# Editing a minibinder against a DUF427 protein

The target is a DUF427 domain-containing protein from Kordiimonadaceae, possibly a single domain of it, and the binder is an 84-residue miniprotein.

Target sequence: MTAKNSGPGYKDYPDHSVELIPLPGKVQVTALGKVIAVSSAALRVEESRYPPVIYVPRTDVDFKALVENDHSTYCPFKGEARYWNIRVGNDFLGSAVWGYDTPYDEVAALKDYVAFYADKVDEISVDGIAQ

Starting binder: MSELEKYIKRILENPKEVAEEVFEKNPEAYEKGLGEAKNVIVDGVLIQIQKKGENEFLVSFYAPLEDPFIYQLLKRIRYRRKKQ

Predicted structure:
């Protein structure tokens, strides 16, 4: 199927690559002392010029701990990212979670996922091994 | 103050005026189909113009970040075509 809403960045960077790879194993994310995500259906997203990033299905995330904010960024390969803060009790992590609500066709599956800043959360692990 | 910083200040203070200038230099934006977008870069700011109706557009202004492929949203407005 030909992409109808292709990322415009590929016009200038046709060799740019974004691969969505099923990640075997159990992913757990801990933030502010609380387990906020557990998934066996995560993706490892490999993108040109970036380290791999683990994306977790939104259904596997404790969204009660997530607070929407108005921060937004744009990537010409993935689309507009929106952000959440993490809040547990009186503790707070600003813009620690991001996701794409309307990703470009090349990465359409990301619509159902979010990612976490490893340097803001306590730990992201796969099968108990810190990442 | 850099040219980018001056432009960002104009966008934050008077985004409709900036949008009008962008449309004047990009008249084909008026002819887009519903939901179609045009991306324009002016003084380092990425400006996305998306048609929402015959005379209605959503205009988004993004500033560059240190990352070469990521932009931060500065402002988003609805722009309606001026009569006369």
């Amino acid at each position: 199927m030909t992409a109808k809403n292709s990322g415009p960045g590929y016009k200038d960077y046709p060799d740019h690559s974004v691969e969505l790879i099923p990640l075997p194993g159990k992913v757990q994310v801990t933030a502010l002392g609380k387990v906020i995500a557990v998934s066996s259906a995560a993706l490892r997203v490999e993108e040109s010029r970036y380290p791999p990033v683990i994306y977790v299905p939104r259904t596997d995330v404790d969204f009660k701990a997530l607070v929407e904010n108005d921060h937004s960024t744009y990537c010409p390969f993935k689309g507009e990212a929106r952000y959440w803060n993490i809040r547990v009790g009186n503790d707070f992590l600003g813009s620690a979670v991001w996701g794409y609500d309307t990703p470009y066709d090349e990465v359409a599956a990301l619509k159902d996922y979010v990612a976490f800043y490893a340097d803001k959360v306590d730990e992201i692990s796969v099968d108990g091994i810190a990442q | 103050m850099s040219e980018l910083e001056k432009y960002i200040k104009r966008i934050l203070e008077n985004p409709k005026e900036v949008a009008e200038e962008v449309f004047e230099k990009n008249p084909e934006a008026y002819e887009k189909g519903l939901g179609e977008a045009k991306n324009v870069i002016v003084d380092g700011v990425l400006i996305q113009i998306q048609k929402k109706g015959e005379n209605e557009f959503l205009v988004s202004f993004y500033a560059p970040l240190e990352d070469p492929f990521i932009y931060q949203l500065l402002k988003r407005i609805r722009y309606r075509r001026k009569k006369q």

The binder lays its fourth strand alongside a target strand, with backbone hydrogen bonds from its Tyr71 and Leu73 to the target's Tyr74 and Ser72. Side chains from its other strands gather around Tyr74. A binder loop sets Phe69 among the target's Tyr13, His16, Arg49, Tyr50 and Phe77, while the binder's Arg76 forms a salt bridge with the target's Glu80.

All structures and outcomes here are computed rather than measured, with each effect coming from a comparison of predicted interfaces. Every variant is made from, and judged against, the best design so far, called the baseline.

## 1. Tyr71, Leu73 and Arg76

The binder's fourth strand takes glutamine in place of Tyr71, phenylalanine in place of Leu73 and glutamate in place of Arg76. The old residues contact the target's Tyr74, Ser72 and Glu80, respectively.

Predicted affinity falls sharply, and the binder has no reliable placement. Lost aromatic packing or charge repulsion from Glu80 could be responsible, but the edits cannot be separated.

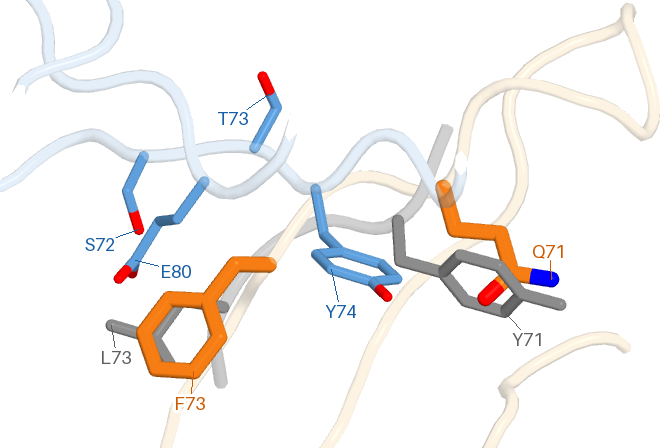
Glutamine at 71 and phenylalanine at 73 near the target's Ser72, Thr73, Tyr74 and Glu80, with old side chains gray, new ones orange and target residues blue. Each close-up shows one of several predicted models, with close polar atoms joined by dashes; the text follows the consensus of the predictions, so the two can differ.

## 2. Tyr62, Leu65 and Asp67

This variant has serine in place of Tyr62, methionine in place of Leu65 and glutamate in place of Asp67. Tyr62, on the third strand, rests against the target's Tyr74. In the following loop, Leu65 makes no lasting contact and Asp67 hydrogen-bonds to the target's Tyr50.

The combination is predicted to bind far worse, and its position is uncertain. Removing a ring beside Tyr74 is one plausible cause, and lengthening the side chain that meets Tyr50 is another.

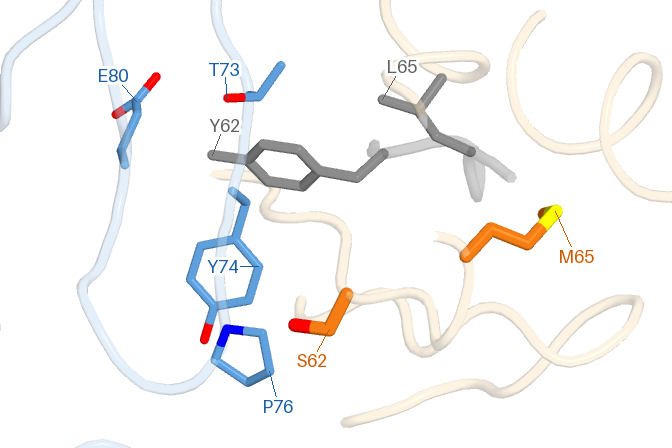
Serine at 62 and methionine at 65, overlaid on the baseline's pose, with the target's Thr73, Tyr74, Pro76 and Glu80.

## 3. Ile70

The edit is tryptophan in place of Ile70, a binder loop residue that lies against the target's Thr73 and Cys75.

It is predicted to destabilize the complex severely, leaving no well-defined arrangement. The large indole probably cannot fit so close to where the strands pair.

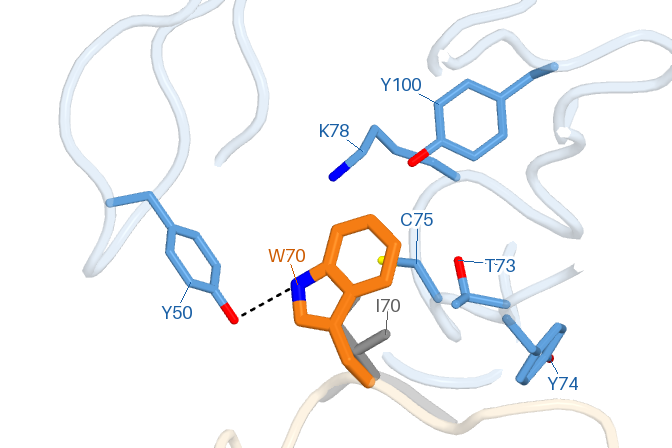
Tryptophan at 70 with the target's Tyr50, Thr73, Tyr74 and Cys75.

## 4. Arg76

Here the binder has phenylalanine in place of Arg76, the salt-bridge partner of the target's Glu80.

Predicted affinity decreases steeply, and the model cannot settle on a pose. A bulky, uncharged ring is likely a poor neighbor for a carboxylate.

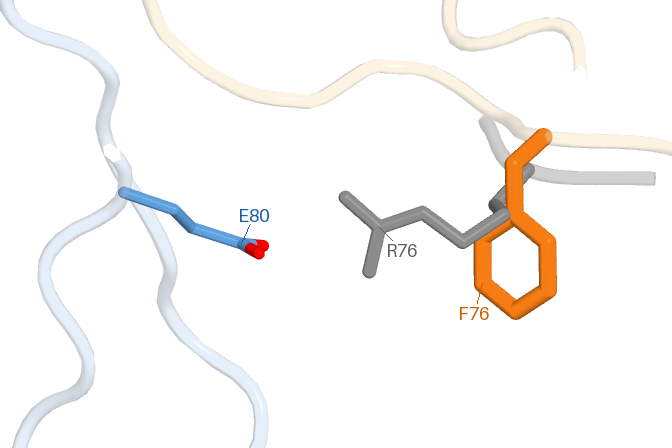
Phenylalanine at 76 and the target's Glu80.

## 5. Leu74

The fourth strand takes isoleucine in place of Leu74, which has no consistent contact with the target.

Predicted affinity rises, and Ile74 joins the baseline. It makes no regular contact either, so the interface offers no explanation. Beta-branched residues favor strands, and this one may steady the binder's pairing edge.

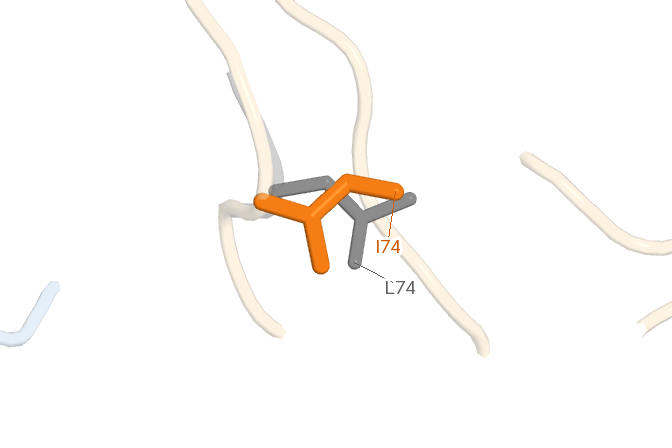
Isoleucine at binder position 74, with no target residue close enough to draw.

## 6. Leu73

The binder gets lysine in place of Leu73, which leans on the target's Ser72 and pairs with its backbone.

This is predicted to strengthen binding, and Lys73 is kept. It preserves both interactions and adds a hydrogen bond to the backbone of the target's Asp70. The binder's Tyr62 also gains a hydrogen bond to Glu80. Lysine seems suited here because its carbon chain can cover Ser72 while its amine reaches a polar partner.

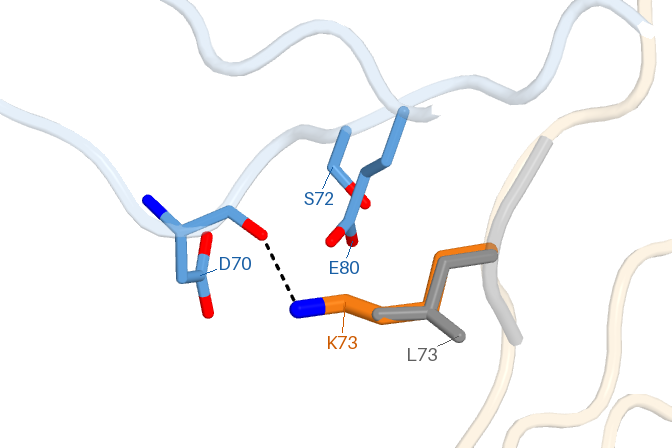
Lysine at 73 with the target's Asp70, Ser72 and Glu80.

## 7. Phe69

This variant puts serine in place of Phe69, whose ring nestles among the target's Tyr13, Arg49, Tyr50 and Phe77.

Predicted affinity falls a long way, with no dependable binding position. Serine is presumably too small and polar to fill this largely aromatic pocket.

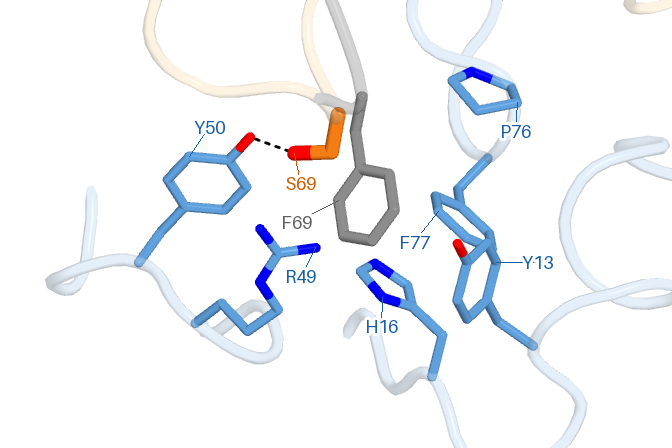
Serine at 69 with the target's Tyr13, His16, Arg49, Tyr50 and Phe77.

## 8. Leu58, Tyr62 and Gln72

The edits are glutamate in place of Leu58, phenylalanine in place of Tyr62 and glutamate in place of Gln72. Leu58, on the third strand, has no stable target contact. Tyr62 touches the target's Tyr74 and hydrogen-bonds to Glu80, and Gln72 rests on the target's His71.

The variant is predicted to bind better, so all three edits carry forward. Phe62 gives up the hydrogen bond but sits against both Tyr74 and Glu80. Glu72 stays on His71, and Glu58 remains out of contact. The binder's Lys73 now forms a salt bridge with Asp70, which may contribute, though no single edit can be credited.

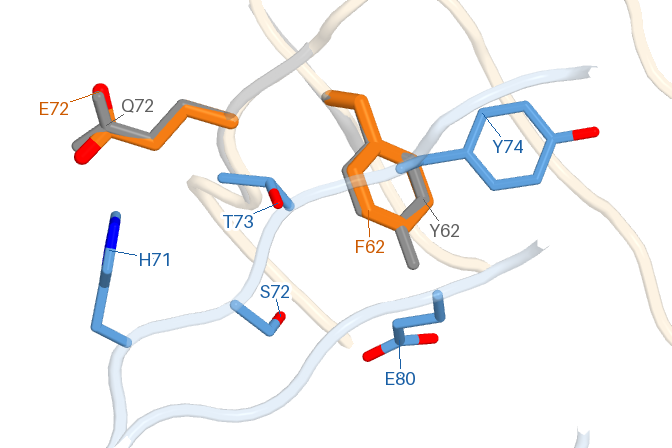
Phenylalanine at 62 and glutamate at 72 with the target's His71, Ser72, Thr73, Tyr74 and Glu80.

## 9. Phe69

On the updated baseline, the edit is again serine in place of Phe69, which now contacts the target's Tyr13, Arg49 and Phe77.

The change is predicted to weaken binding greatly. Ser69 hydrogen-bonds to the target's Tyr50, but the ring's contacts vanish and the binder's Ile70 slips off Cys75. A hydrogen bond appears to be poor compensation for buried aromatic surface.

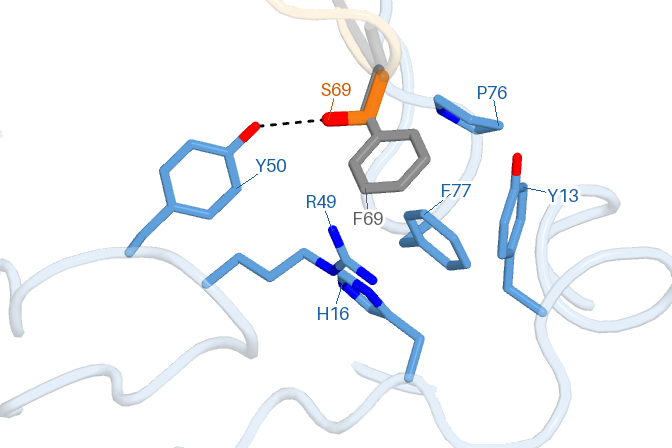
Serine at 69 beside the target's Tyr13, Arg49, Tyr50 and Phe77.

## 10. Asn39, Gln50 and Phe69

This variant combines valine in place of Asn39, arginine in place of Gln50 and serine in place of Phe69. Asn39, on the first strand, hydrogen-bonds to the target's Tyr74. Gln50, on the second, has no regular partner, and Phe69 occupies its pocket.

Predicted affinity decreases heavily. Val39 meets the target's Pro8 and Asp12, Arg50 finds no partner, and Ser69 hydrogen-bonds to Glu47 and touches Tyr50. The binder also loses Asp67's packing on Tyr50, Ile70's on Cys75, and Lys73's bond to the Asp70 backbone. Since Ser69 alone causes a large predicted loss, it is the likeliest cause.

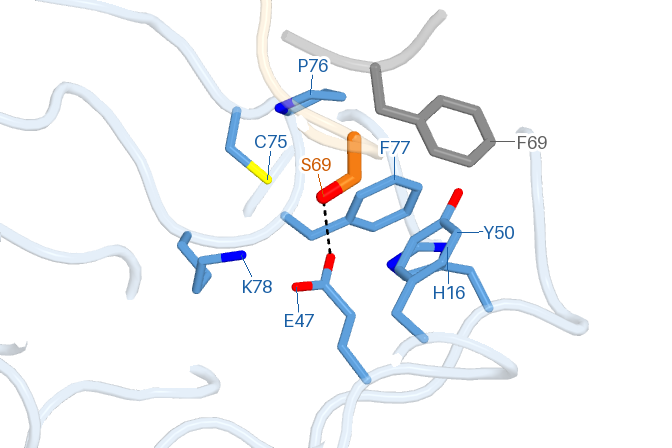
Serine at 69 with the target's His16, Glu47, Tyr50 and Phe77.

## 11. Leu46, Phe69 and Glu72

The binder takes isoleucine in place of Leu46, valine in place of Phe69 and phenylalanine in place of Glu72. Leu46 reaches from the second strand to the target's Tyr74, Phe69 lies against Tyr13, Arg49 and Phe77, and Glu72 touches His71.

Together they are predicted to destabilize the complex badly, and no trustworthy pose emerges. Valine may be too short for the pocket despite being hydrophobic, but the other edits could share the blame.

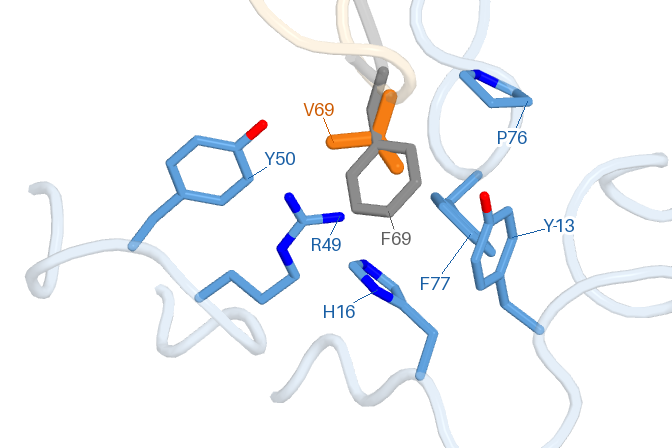
Valine at 69 with the target's Tyr13, His16, Arg49, Tyr50 and Phe77.

## 12. Gln48

The second strand gets valine in place of Gln48, which only grazes the target's Tyr74 and Tyr104.

Predicted affinity falls. Val48 has no persistent target contact. So little is lost that the cause is unclear, though a longer, polar side chain may suit this edge of the interface.

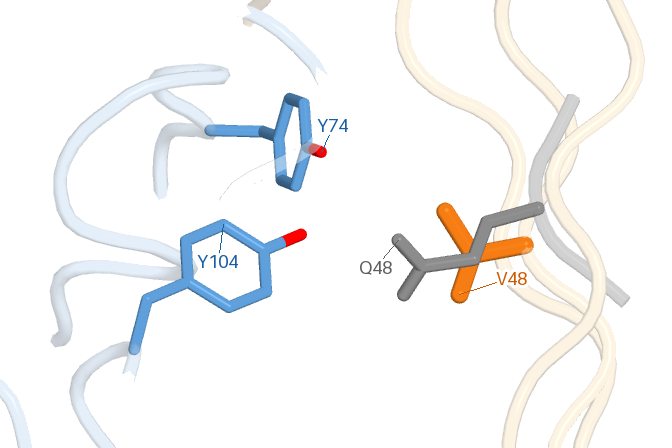
Valine at 48 with the target's Tyr74 and Tyr104.

## 13. Leu34, Asn39 and Leu46

Here the edits are glutamate in place of Leu34, valine in place of Asn39 and alanine in place of Leu46. Leu34 is a loop residue without a steady partner. Asn39 hydrogen-bonds to the target's Tyr74, and Leu46 presses against it.

The set is predicted to stabilize the complex and becomes the baseline. Val39 and Ala46 both pack against Tyr74, while Glu34 stays out of contact. The binder's Gln48 gains a hydrogen bond to Glu80, and Phe62 and Lys73 pick up packing on Ser72, although Ile70 leaves Cys75. Compact nonpolar groups may let the sheet settle closer around Tyr74, but the individual contributions are unknown.

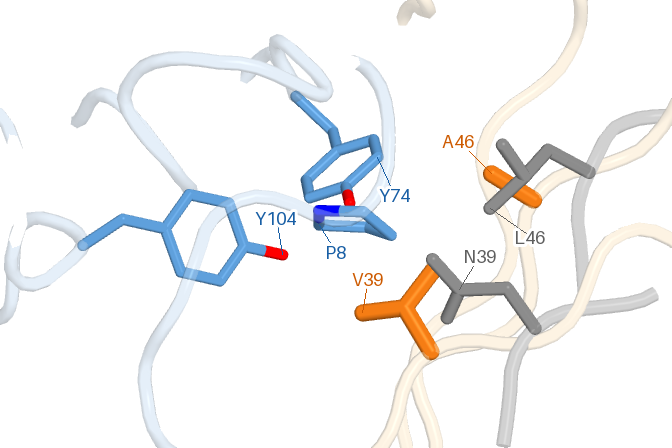
Valine at 39 and alanine at 46 with the target's Pro8, Tyr74 and Tyr104.

## 14. Glu72

The binder has lysine in place of Glu72, which lies against the target's His71.

Predicted affinity is essentially unchanged, and the baseline keeps Glu72. Lys72 touches His71 too, suggesting that this contact depends little on charge.

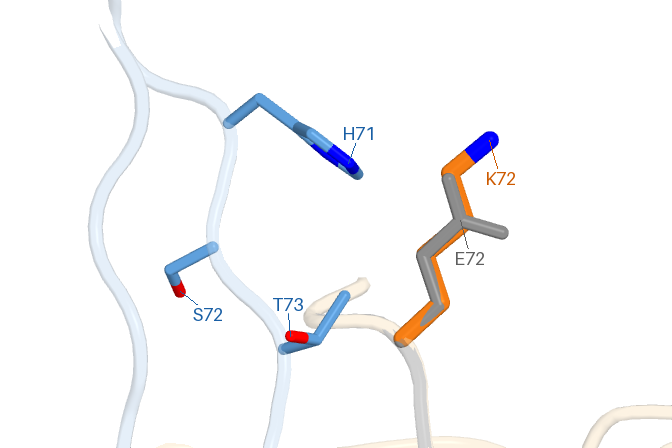
Lysine at 72 with the target's His71, Ser72 and Thr73.

## 15. Arg76

The edit is serine in place of Arg76, which still forms its salt bridge with the target's Glu80.

The variant is predicted to bind worse. Ser76 makes no lasting contact, and the binder's Lys73 switches to Glu80, abandoning both its salt bridge and its hydrogen bond with Asp70. One positive side chain apparently cannot serve both acidic sites.

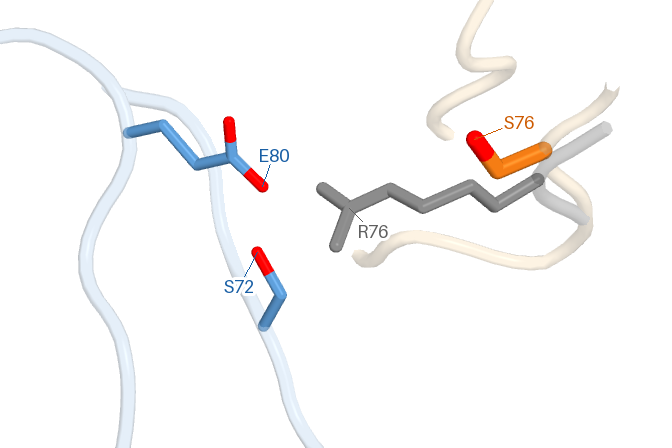
Serine at 76 with the target's Ser72 and Glu80.

## 16. Lys32

A binder loop takes arginine in place of Lys32, which has no consistent target contact.

Predicted affinity holds about level, and Lys32 stays. Arg32 finds no steady partner either, as might be expected for a like-charged swap outside the main interface.

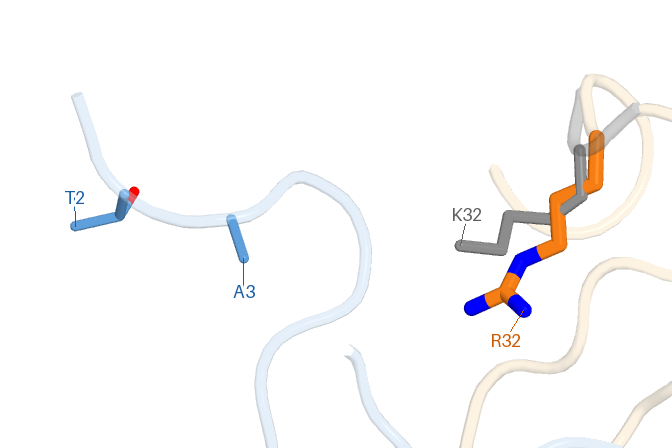
Arginine at 32 with the target's Thr2 and Ala3.

## What this target wants

The best design is variant 13, which carries Glu34, Val39, Ala46, Glu58, Phe62, Glu72, Lys73 and Ile74. It is predicted to bind far better than the start, with a confidently modelled interface.

Final binder: MSELEKYIKRILENPKEVAEEVFEKNPEAYEKGEGEAKVVIVDGVAIQIQKKGENEFEVSFFAPLEDPFIYEKIKRIRYRRKKQ

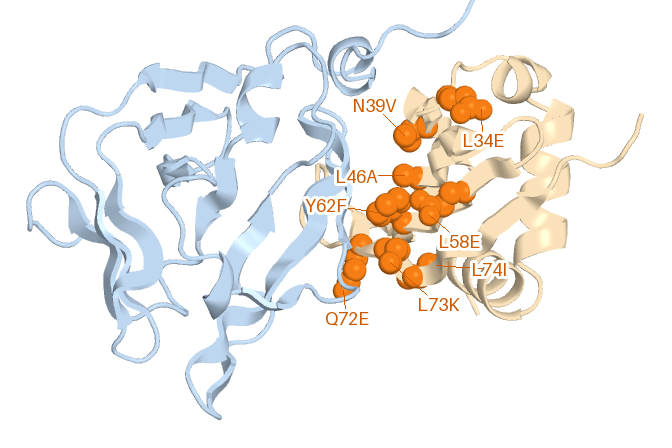
The final complex, with the target pale blue, the binder pale orange and side chains that differ from the start as orange spheres.

The predictions favor a binder strand that pairs with the target's Ser72 and Tyr74 through positions 73 and 71, with isoleucine preferred to leucine at binder position 74. The preceding loop does best with Phe69 among the target's Tyr13, His16, Arg49 and Phe77, and a moderately sized Ile70 against Thr73. Its Asp67 hydrogen-bonds to Tyr50.

Around the target's Tyr74, the favored arrangement combines the rings of Phe62 and Tyr71 with compact Val39 and Ala46, though these positions were only tested in groups. The target's acidic residues favor separate positive partners: Lys73 for Asp70, and Arg76 for Glu80, which also bonds to the binder's Gln48. Binder position 72 tolerates either charge.

The predictions argue against small side chains at 69, tryptophan at 70, valine at 48 and giving up the positive charge at 76.